# Side-chain choices in a nanobody against peptidyl-tRNA hydrolase

Target, peptidyl-tRNA hydrolase: MGIRSFIHRLTAPPIKEHVPAGNYKLAIVVNNALKMKKGKIAAQVGHGAVSATLASSPALLDAWFSSGQAKICLKGDSDEHLLELKKKAEQSGLPAVKIRDAGRTQIPAGSLTIVAIGPALKEDLETITGDLKLL

Starting nanobody (VHH): QVQLVESGGGLVQPGGSLRLSCAASGFTISKLIMTWVRQAPGKGPEWIATIVIQGSTEYADSTKGRFTISRDNAKNTLYLQMTSLKPEDTALYYCARYNLNLRVRNPISYRGPGTQVTVSS

Folding the sequences together gives this model.
Amino acid sequence: MGIRSFIHRLTAPPIKEHVPAGNYKLAIVVNNALKMKKGKIAAQVGHGAVSATLASSPALLDAWFSSGQAKICLKGDSDEHLLELKKKAEQSGLPAVKIRDAGRTQIPAGSLTIVAIGPALKEDLETITGDLKLL
Amino acid sequence: QVQLVESGGGLVQPGGSLRLSCAASGFTISKLIMTWVRQAPGKGPEWIATIVIQGSTEYADSTKGRFTISRDNAKNTLYLQMTSLKPEDTALYYCARYNLNLRVRNPISYRGPGTQVTVSS
Repeated sequence: MGIRSFIHRLTAPPIKEHVPAGNYKLAIVVNNALKMKKGKIAAQVGHGAVSATLASSPALLDAWFSSGQAKICLKGDSDEHLLELKKKAEQSGLPAVKIRDAGRTQIPAGSLTIVAIGPALKEDLETITGDLKLL
Repeated sequence: QVQLVESGGGLVQPGGSLRLSCAASGFTISKLIMTWVRQAPGKGPEWIATIVIQGSTEYADSTKGRFTISRDNAKNTLYLQMTSLKPEDTALYYCARYNLNLRVRNPISYRGPGTQVTVSS
């Protein structure tokens, strides 16, 4: 049961979800402008990974888990940069989620800390995030 | 306006070949995961082939070795080359944008009306 099947329920019979074979990763883009310390970054990366997991179909999760549940953490330059990356990912049909901080420590409430893109094929992710530096 | 228009279907004898085309407008096919799906009379839709953003291809077992998905990025057109056609390949064939994001609201606007392929002696 997949993304196409859900939507095709309105006008056509459902189709089996098929995700392309290959090496799947989750790209986690951290807002480097916020100057978060390492513990806060780690917690926000965790929020990103959980949110991306909960937003993924079983077939997509199986592909990513079969690829070792790989994650890559990357530097983003600003709120605007993260939002542009999320928009670009969605326009390419790739999953993307954003994380806003609850405002408990270090940074203002509602700050955009993370955009997570994927899970998706490594090569397809690189069309969106290939120019970013590792965190 | 997003639009996909399939063509190239028709009546063909078993063992024959056809090349289906899917002309896209309103978006760039090389920036998306694109797929072919078919629907035979009285059956649900069946995934046939996918081409990913970076160009790798994958095929359903029922058509692997006989069908080839490709694209011409300059013409913004997706293709399905079919060979060794069998009566069980008779179906309405359509292309679609394959979207991994569960939050897509109107993916039906991202497929064409399809082109009929009939394989019969």

Numbering runs sequentially along each chain, without an antibody scheme. The site includes a target loop from Pro13 to Ala21, a helix end and loop from Ser92 to Pro95, and a helix bearing the acidic Glu123 and Asp124. The nanobody engages it through all three binding loops (CDR1, CDR2 and CDR3) and part of its framework.

All structures and effects on binding described here are computed predictions, not laboratory measurements. Each candidate is built on and compared with the working design, the best sequence so far.

## 1. Tyr98→Ser

Q: In the binder's CDR3, Tyr98 rests against target His18 and hydrogen-bonds to its backbone. Does Tyr98→Ser reduce the predicted affinity?

A: Yes, predicted affinity decreases, and the starting sequence remains the working design. The candidate cannot be placed reliably on the target, so its contacts are unknown. Serine keeps a hydroxyl but probably lacks the reach and surface that the aromatic ring provides.

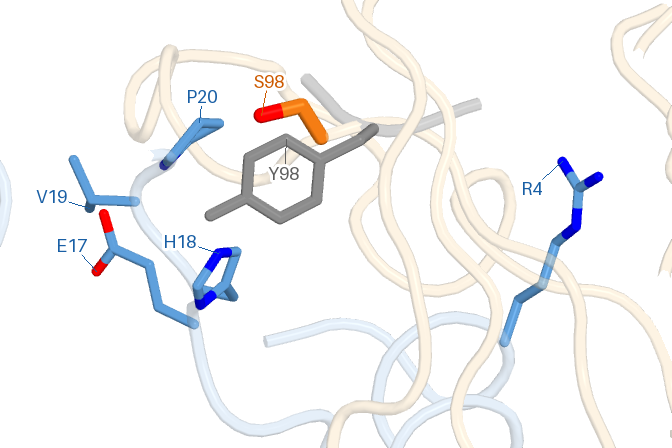
Tyr98→Ser, with the old side chain in gray, the new one in orange, and target residues including Glu17, His18 and Pro20 in blue. Here and below, any dashes link polar atoms that lie close in one sampled model; the text follows the consensus of the predictions, so the two can differ.

## 2. Ser109→Asp

Q: Ser109, in CDR3, has no consistent contact with the target. What does Ser109→Asp do to modelled binding?

A: It greatly strengthens modelled binding and joins the working design. Asp109 has no consistent contact either, but the binder shifts. Its Ile33 now meets target Pro20 and its Val52 meets target Asp124, while its Gln54 and Glu58 leave target Thr127 and Pro20, respectively. Attraction to nearby target Arg9 may contribute, though direct contacts do not explain the gain.

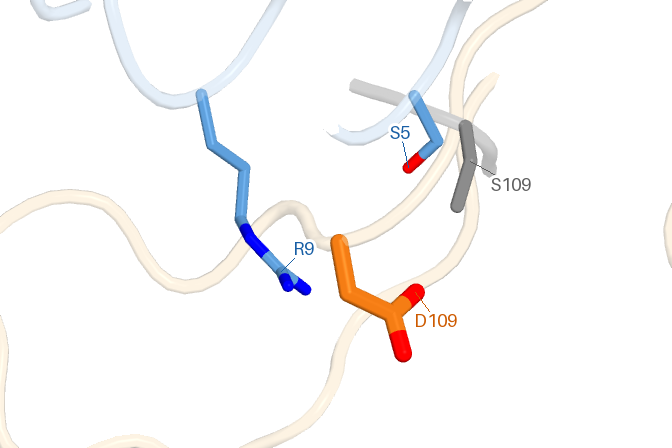
Ser109→Asp near target Ser5 and Arg9, with the old binder laid onto the new pose.

## 3. Arg103→Trp

Q: Arg103, in CDR3, lies against target Ala55. I need a binder predicted to be at least as good as the working design. Does Arg103→Trp clear that bar?

A: No, it is predicted to fall far short, so Arg103 stays. Tryptophan finds no lasting contact, although binder Asn101 gains a hydrogen bond to the backbone of target Leu94. The large, rigid indole may be unable to settle where a flexible arginine fits.

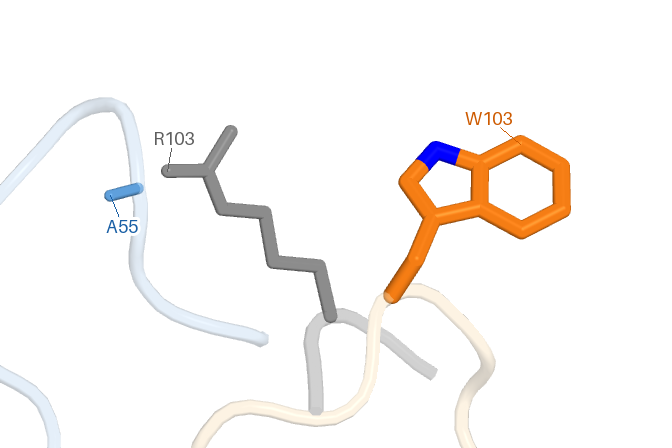
Arg103→Trp beside target Ala55.

## 4. Gln54→Ala

Q: Gln54, in CDR2, touches target Glu123 and uses its own backbone to hydrogen-bond to target Asp124. For Gln54→Ala, indicate the direction of any change in computed binding.

A: Upward: computed binding improves, and Ala54 is carried forward. Both contacts survive, so neither needs the glutamine amide. Alanine plausibly makes them without the cost of restraining a long polar side chain.

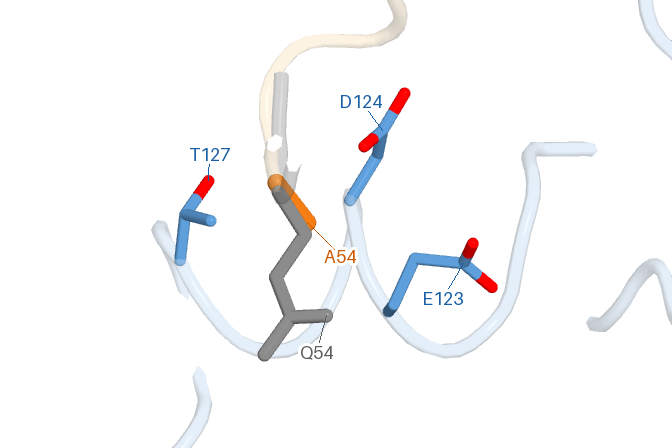
Gln54→Ala with target Glu123, Asp124 and Thr127.

## 5. Glu58→Asp

Q: Glu58, in CDR2, sits against target Ala21 and hydrogen-bonds to its backbone. Is Glu58→Asp expected to improve binding, or is it a liability?

A: Neither; it is predicted to be about neutral, and Glu58 stays. The shorter acid keeps the hydrogen bond but loses the packing, while binder Thr50 picks up target Pro20. Either length seems able to deliver a carboxylate to this loop.

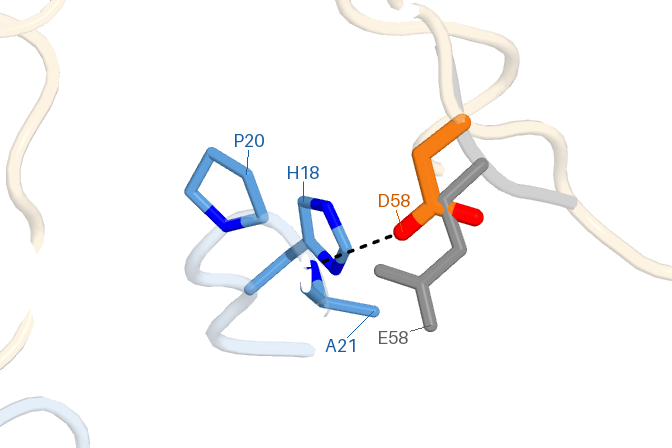
Glu58→Asp near target His18, Pro20 and Ala21.

## 6. Ile53→Leu

Q: Ile53, in CDR2, nestles among target Leu94, Asp124 and Thr127, with its backbone hydrogen-bonded to Asp124. Does Ile53→Leu reduce the predicted affinity?

A: Yes, predicted affinity drops, so Ile53 is retained. Leucine preserves most contacts but trades target Thr127 for Ser92. Since the two side chains are isomers, shape is the likely cause: branching close to the backbone appears to suit this helix better.

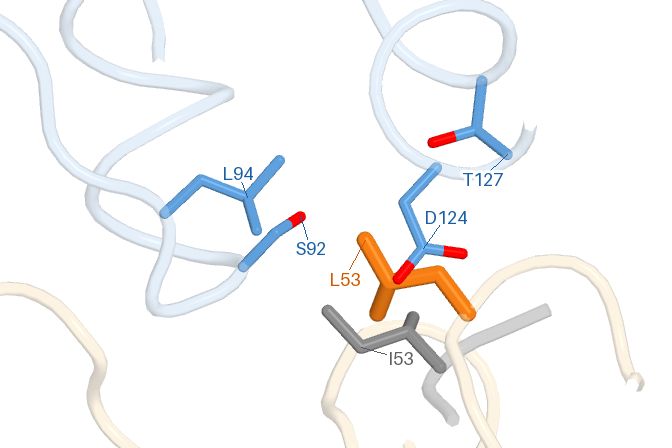
Ile53→Leu among target Ser92, Leu94, Asp124 and Thr127.

## 7. Leu32→Arg

Q: Leu32, in CDR1, leans on target Ser92. What does Leu32→Arg do to modelled binding?

A: It strengthens modelled binding, and Arg32 enters the working design. Arginine keeps the packing and adds hydrogen bonds to the backbones of target Gln91 and Ser92. These residues end a helix, where exposed carbonyl oxygens generally welcome a positively charged donor. That pairing probably explains the gain.

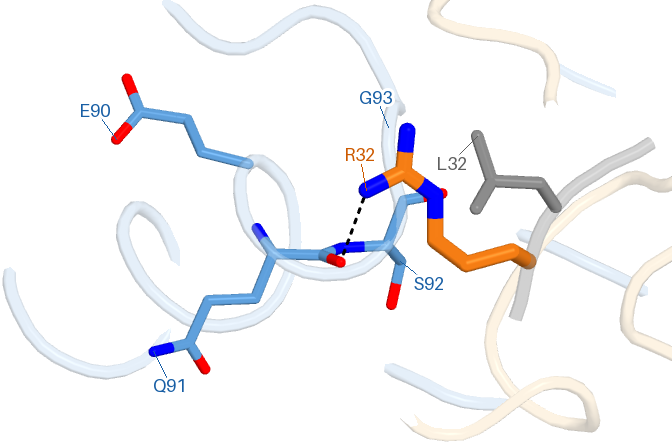
Leu32→Arg beside target Glu90, Gln91, Ser92 and Gly93.

## 8. Val52→Thr

Q: Val52, in CDR2, contacts target Pro20, Leu121 and Asp124. I need predicted binding at least as good as the working design's. Does Val52→Thr deliver it?

A: Yes, the prediction is roughly a match, which leaves the working design unchanged. Threonine holds target Pro20 and Leu121 but loses Asp124. Its branched shape resembles valine's, which may be why exchanging a methyl for a hydroxyl matters little.

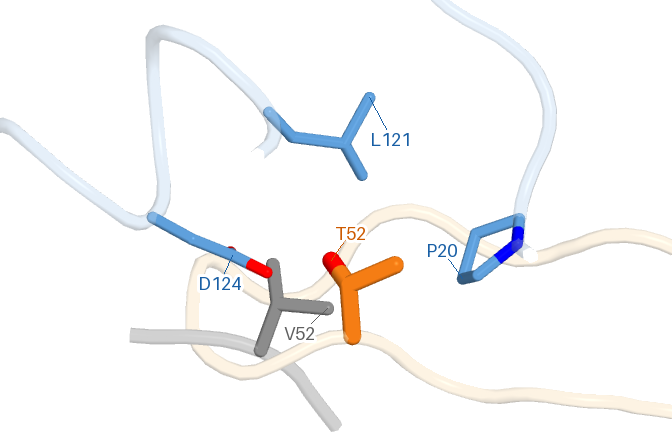
Val52→Thr with target Pro20, Leu121 and Asp124.

## 9. Val52→Lys

Q: The binder still has Val52 against target Pro20, Leu121 and Asp124. For Val52→Lys, which way, if any, does computed binding move?

A: There is no clear movement in computed binding, and lysine is not adopted. It retains target Leu121, gives up the other two contacts and hydrogen-bonds to the backbone of target Ala21. The new bond may offset the lost packing.

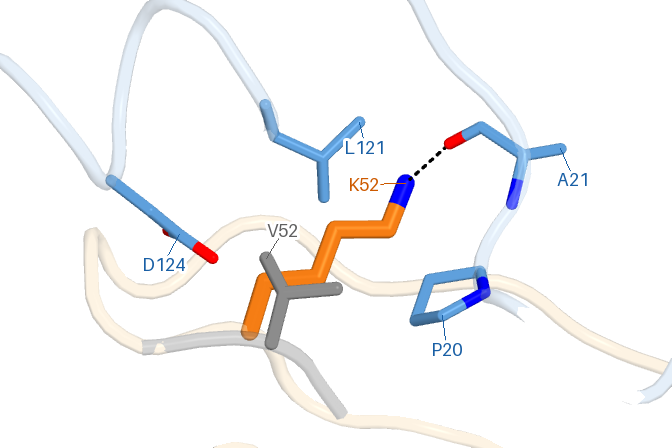
Val52→Lys with target Pro20, Ala21, Leu121 and Asp124.

## 10. Ala54→Tyr

Q: Binder Ala54 touches target Glu123, and its backbone bonds to target Asp124. Does Ala54→Tyr improve predicted binding, or is it a liability?

A: It is a severe liability in the prediction, so Ala54 stays. No trustworthy bound arrangement emerges. With the binder's backbone so close to the helix, there is probably too little room for an aromatic ring.

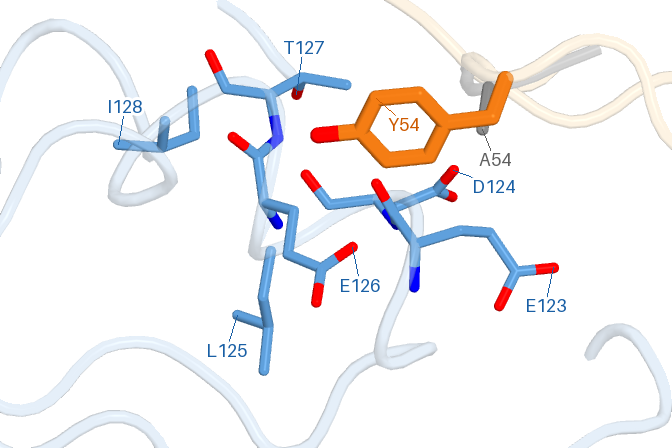
Ala54→Tyr laid onto the earlier design's pose, beside target residues Glu123 through Ile128.

## 11. Val52→Thr, Val104→Asp and Arg105→Gly

Q: Binder Val52 contacts target Pro20, Leu121 and Asp124. In CDR3, Val104 only grazes target Ser57, and Arg105 brushes target Glu17. Do Val52→Thr, Val104→Asp and Arg105→Gly together reduce the predicted affinity?

A: No, predicted affinity increases, and all three are carried forward. Thr52 keeps target Pro20 and Leu121, Asp104 forms a salt bridge with target Arg9, and Gly105 remains marginal at target Glu17. Binder Tyr98 gains a hydrogen bond to target His18, while binder Asn101 and Arg103 bond to the backbones of target Leu94 and Ala55, respectively.

The salt bridge is an attractive explanation, and glycine may help the loop bend into place. Val52→Thr alone is neutral, which points toward the CDR3 pair, but neither of those changes is tested separately.

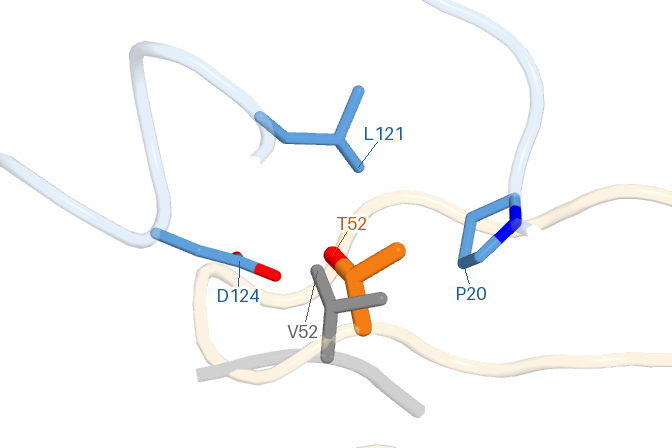
Val52→Thr near target Pro20, Leu121 and Asp124.

## 12. Arg32→Asn, Ala54→Ser and Asn106→Gln

Q: Binder Arg32 bonds to the backbones of target Gln91 and Ser92, and binder Ala54 meets target Glu123 and Asp124. Asn106, in CDR3, touches target Pro14 and bonds through its backbone to target Arg9. What do Arg32→Asn, Ala54→Ser and Asn106→Gln do to modelled binding?

A: Together they weaken modelled binding, and none is kept. Asn32 still touches target Ser92 but loses both hydrogen bonds. Gln106 keeps target Pro14, yet both it and binder Ile108 lose their backbone bonds to target Arg9. Ser54 adds a bond to target Asp124, and binder Tyr98 switches its bond to the backbone of target His18. The lost bonds probably outweigh the gain, though this candidate cannot assign the blame to one change.

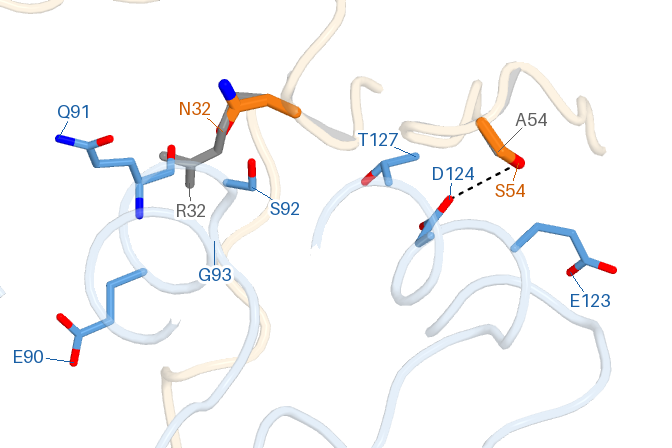
Arg32→Asn and Ala54→Ser, with target residues including Gln91, Ser92, Glu123 and Asp124.

## 13. Arg103→His

Q: Binder Arg103 now hydrogen-bonds to the backbones of target Leu54 and Ala55 and rests on the latter. I need a candidate predicted to equal or beat the working design. Does Arg103→His qualify?

A: Yes, it is predicted to be about equal, so Arg103 remains. Histidine keeps both interactions with target Ala55 but not the bond to Leu54, and binder Asn106 slips off target Pro14. The second hydrogen bond appears dispensable.

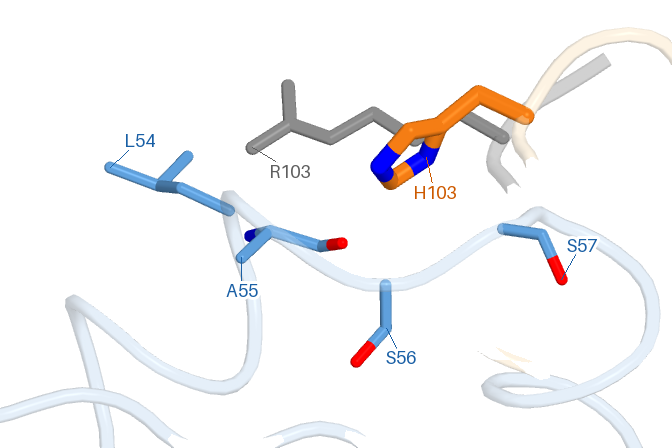
Arg103→His beside target Leu54, Ala55, Ser56 and Ser57.

## 14. Thr52→Asp

Q: Binder Thr52 lies against target Pro20 and Leu121. For Thr52→Asp, indicate the direction of any change in computed binding.

A: Sharply downward: computed binding deteriorates, and Thr52 stays. The complex is too uncertain to assign contacts. Valine, threonine and lysine are all tolerated here, so negative charge is the likely problem. A carboxylate would shed water against nonpolar neighbors while facing repulsion from target Asp124.

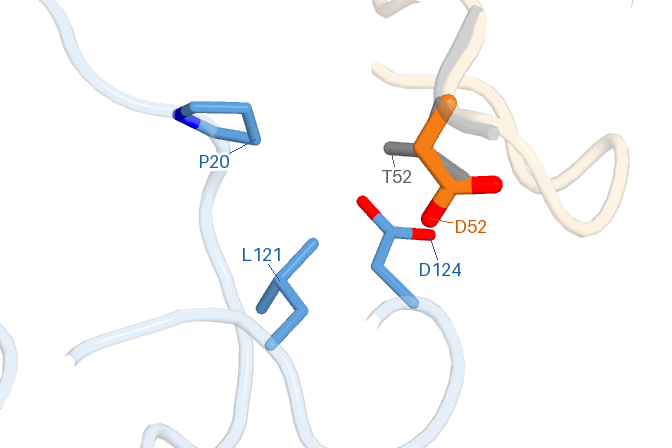
Thr52→Asp laid onto the earlier design's pose, with target Pro20, Leu121 and Asp124.

## 15. Glu58→Tyr, Asn99→Thr and Asn106→Ser

Q: Binder Glu58 hydrogen-bonds to target His18 and the backbone of Ala21. In CDR3, Asn99 skims target Gly93, and Asn106 engages target Arg9 and Pro14. Do Glu58→Tyr, Asn99→Thr and Asn106→Ser improve predicted binding, or are they a liability?

A: As a set they are a predicted liability, and the working design stands. Tyr58 keeps the bond to target Ala21 and meets Pro20, Thr99 remains peripheral, and Ser106 has no persistent contact.

The binder also shifts. Its Ile33 and Thr52 leave target Pro20, its Tyr98 bond moves to the backbone of target His18, and its Leu100 and Leu102 reach target Ala120 and Glu17. Tyrosine may crowd its neighbors off the proline, or the losses at position 106 may matter more; the effects cannot be separated.

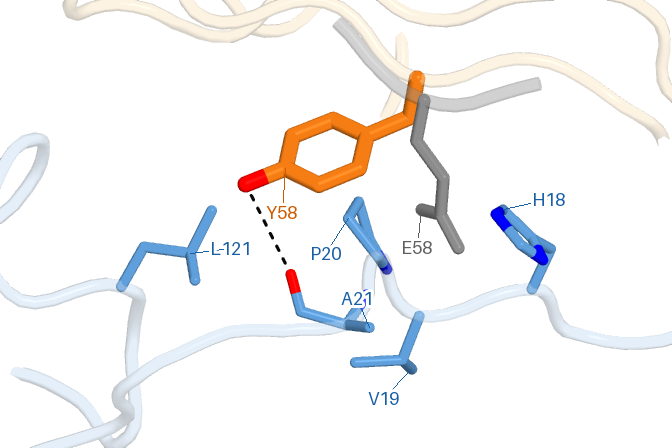
Glu58→Tyr near target His18, Pro20, Ala21 and Leu121.

## 16. Arg103→Leu

Q: Binder Arg103 offers hydrogen bonds to the backbones of target Leu54 and Ala55. Does Arg103→Leu reduce the predicted affinity?

A: No, predicted affinity seems steady, and Arg103 is retained. Leucine gives up those bonds and settles against target Ser56 and Ser57. With histidine also tolerated, positive charge looks unnecessary here, and bulk becomes the likelier explanation for the tryptophan result.

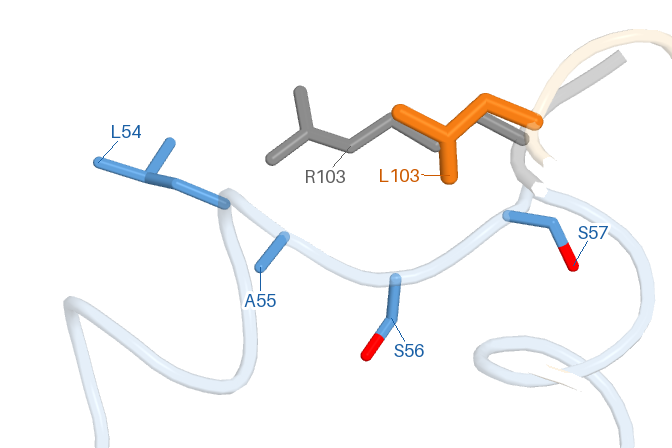
Arg103→Leu beside target Leu54, Ala55, Ser56 and Ser57.

## 17. Ala54→Ser

Q: Binder Ala54 rests on target Glu123, with its backbone bonded to target Asp124. What does Ala54→Ser alone do to modelled binding?

A: Nothing notable; modelled binding holds steady, and Ala54 stays. Serine keeps both contacts and adds a hydrogen bond to target Asp124, which may only repay the cost of displacing water. This suggests that candidate 12 suffers from its changes at binder position 32, 106 or both.

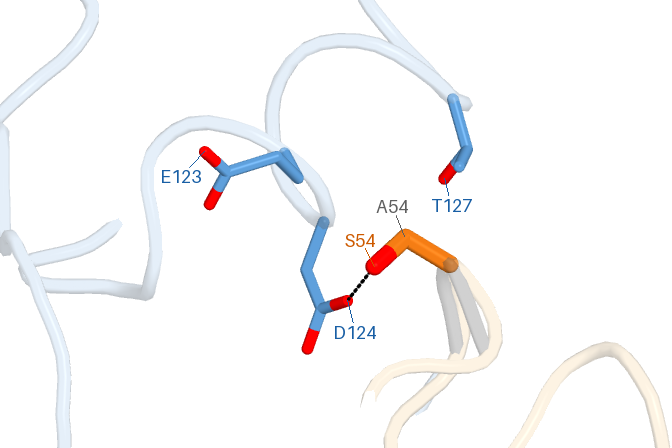
Ala54→Ser with target Glu123, Asp124 and Thr127.

## The resulting design and what the target wants

Candidate 11 ranks best overall, with predicted binding far better than that of the starting nanobody. It carries Leu32→Arg, Val52→Thr, Gln54→Ala, Val104→Asp, Arg105→Gly and Ser109→Asp.

Final sequence: QVQLVESGGGLVQPGGSLRLSCAASGFTISKRIMTWVRQAPGKGPEWIATITIAGSTEYADSTKGRFTISRDNAKNTLYLQMTSLKPEDTALYYCARYNLNLRDGNPIDYRGPGTQVTVSS

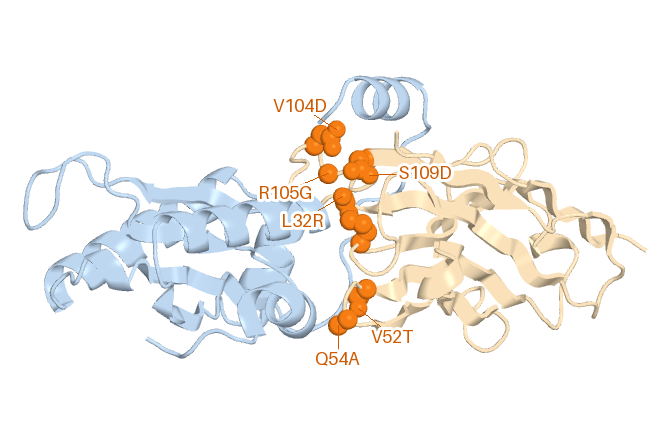
The whole final complex, with the target in pale blue, the binder in pale orange, and side chains that differ from the start as orange spheres.

In CDR1, the predictions favor a long hydrogen-bond donor, Arg32, facing the target's helix end at Gln91 and Ser92. In CDR2, they favor isoleucine over leucine at 53 and a small residue, alanine or serine, at 54, close to target Asp124. Binder position 52 accepts valine, threonine or lysine, and position 58 accepts either acid for bonding to target Ala21.

In CDR3, they favor keeping Tyr98 against target Ile15, His18 and Pro20. They also favor acidic residues near the target's basic N-terminal helix: Asp109, whose backbone bonds to target Ser5 in the final design, and Asp104, which pairs with target Arg9 but is tested only alongside Gly105 and Thr52. Binder position 103 accommodates arginine, histidine or leucine.

The predictions argue most strongly against aspartate at binder position 52, tyrosine at 54 and tryptophan at 103. Binder Asn106 is worth preserving too, although the evidence for it comes only from combined changes.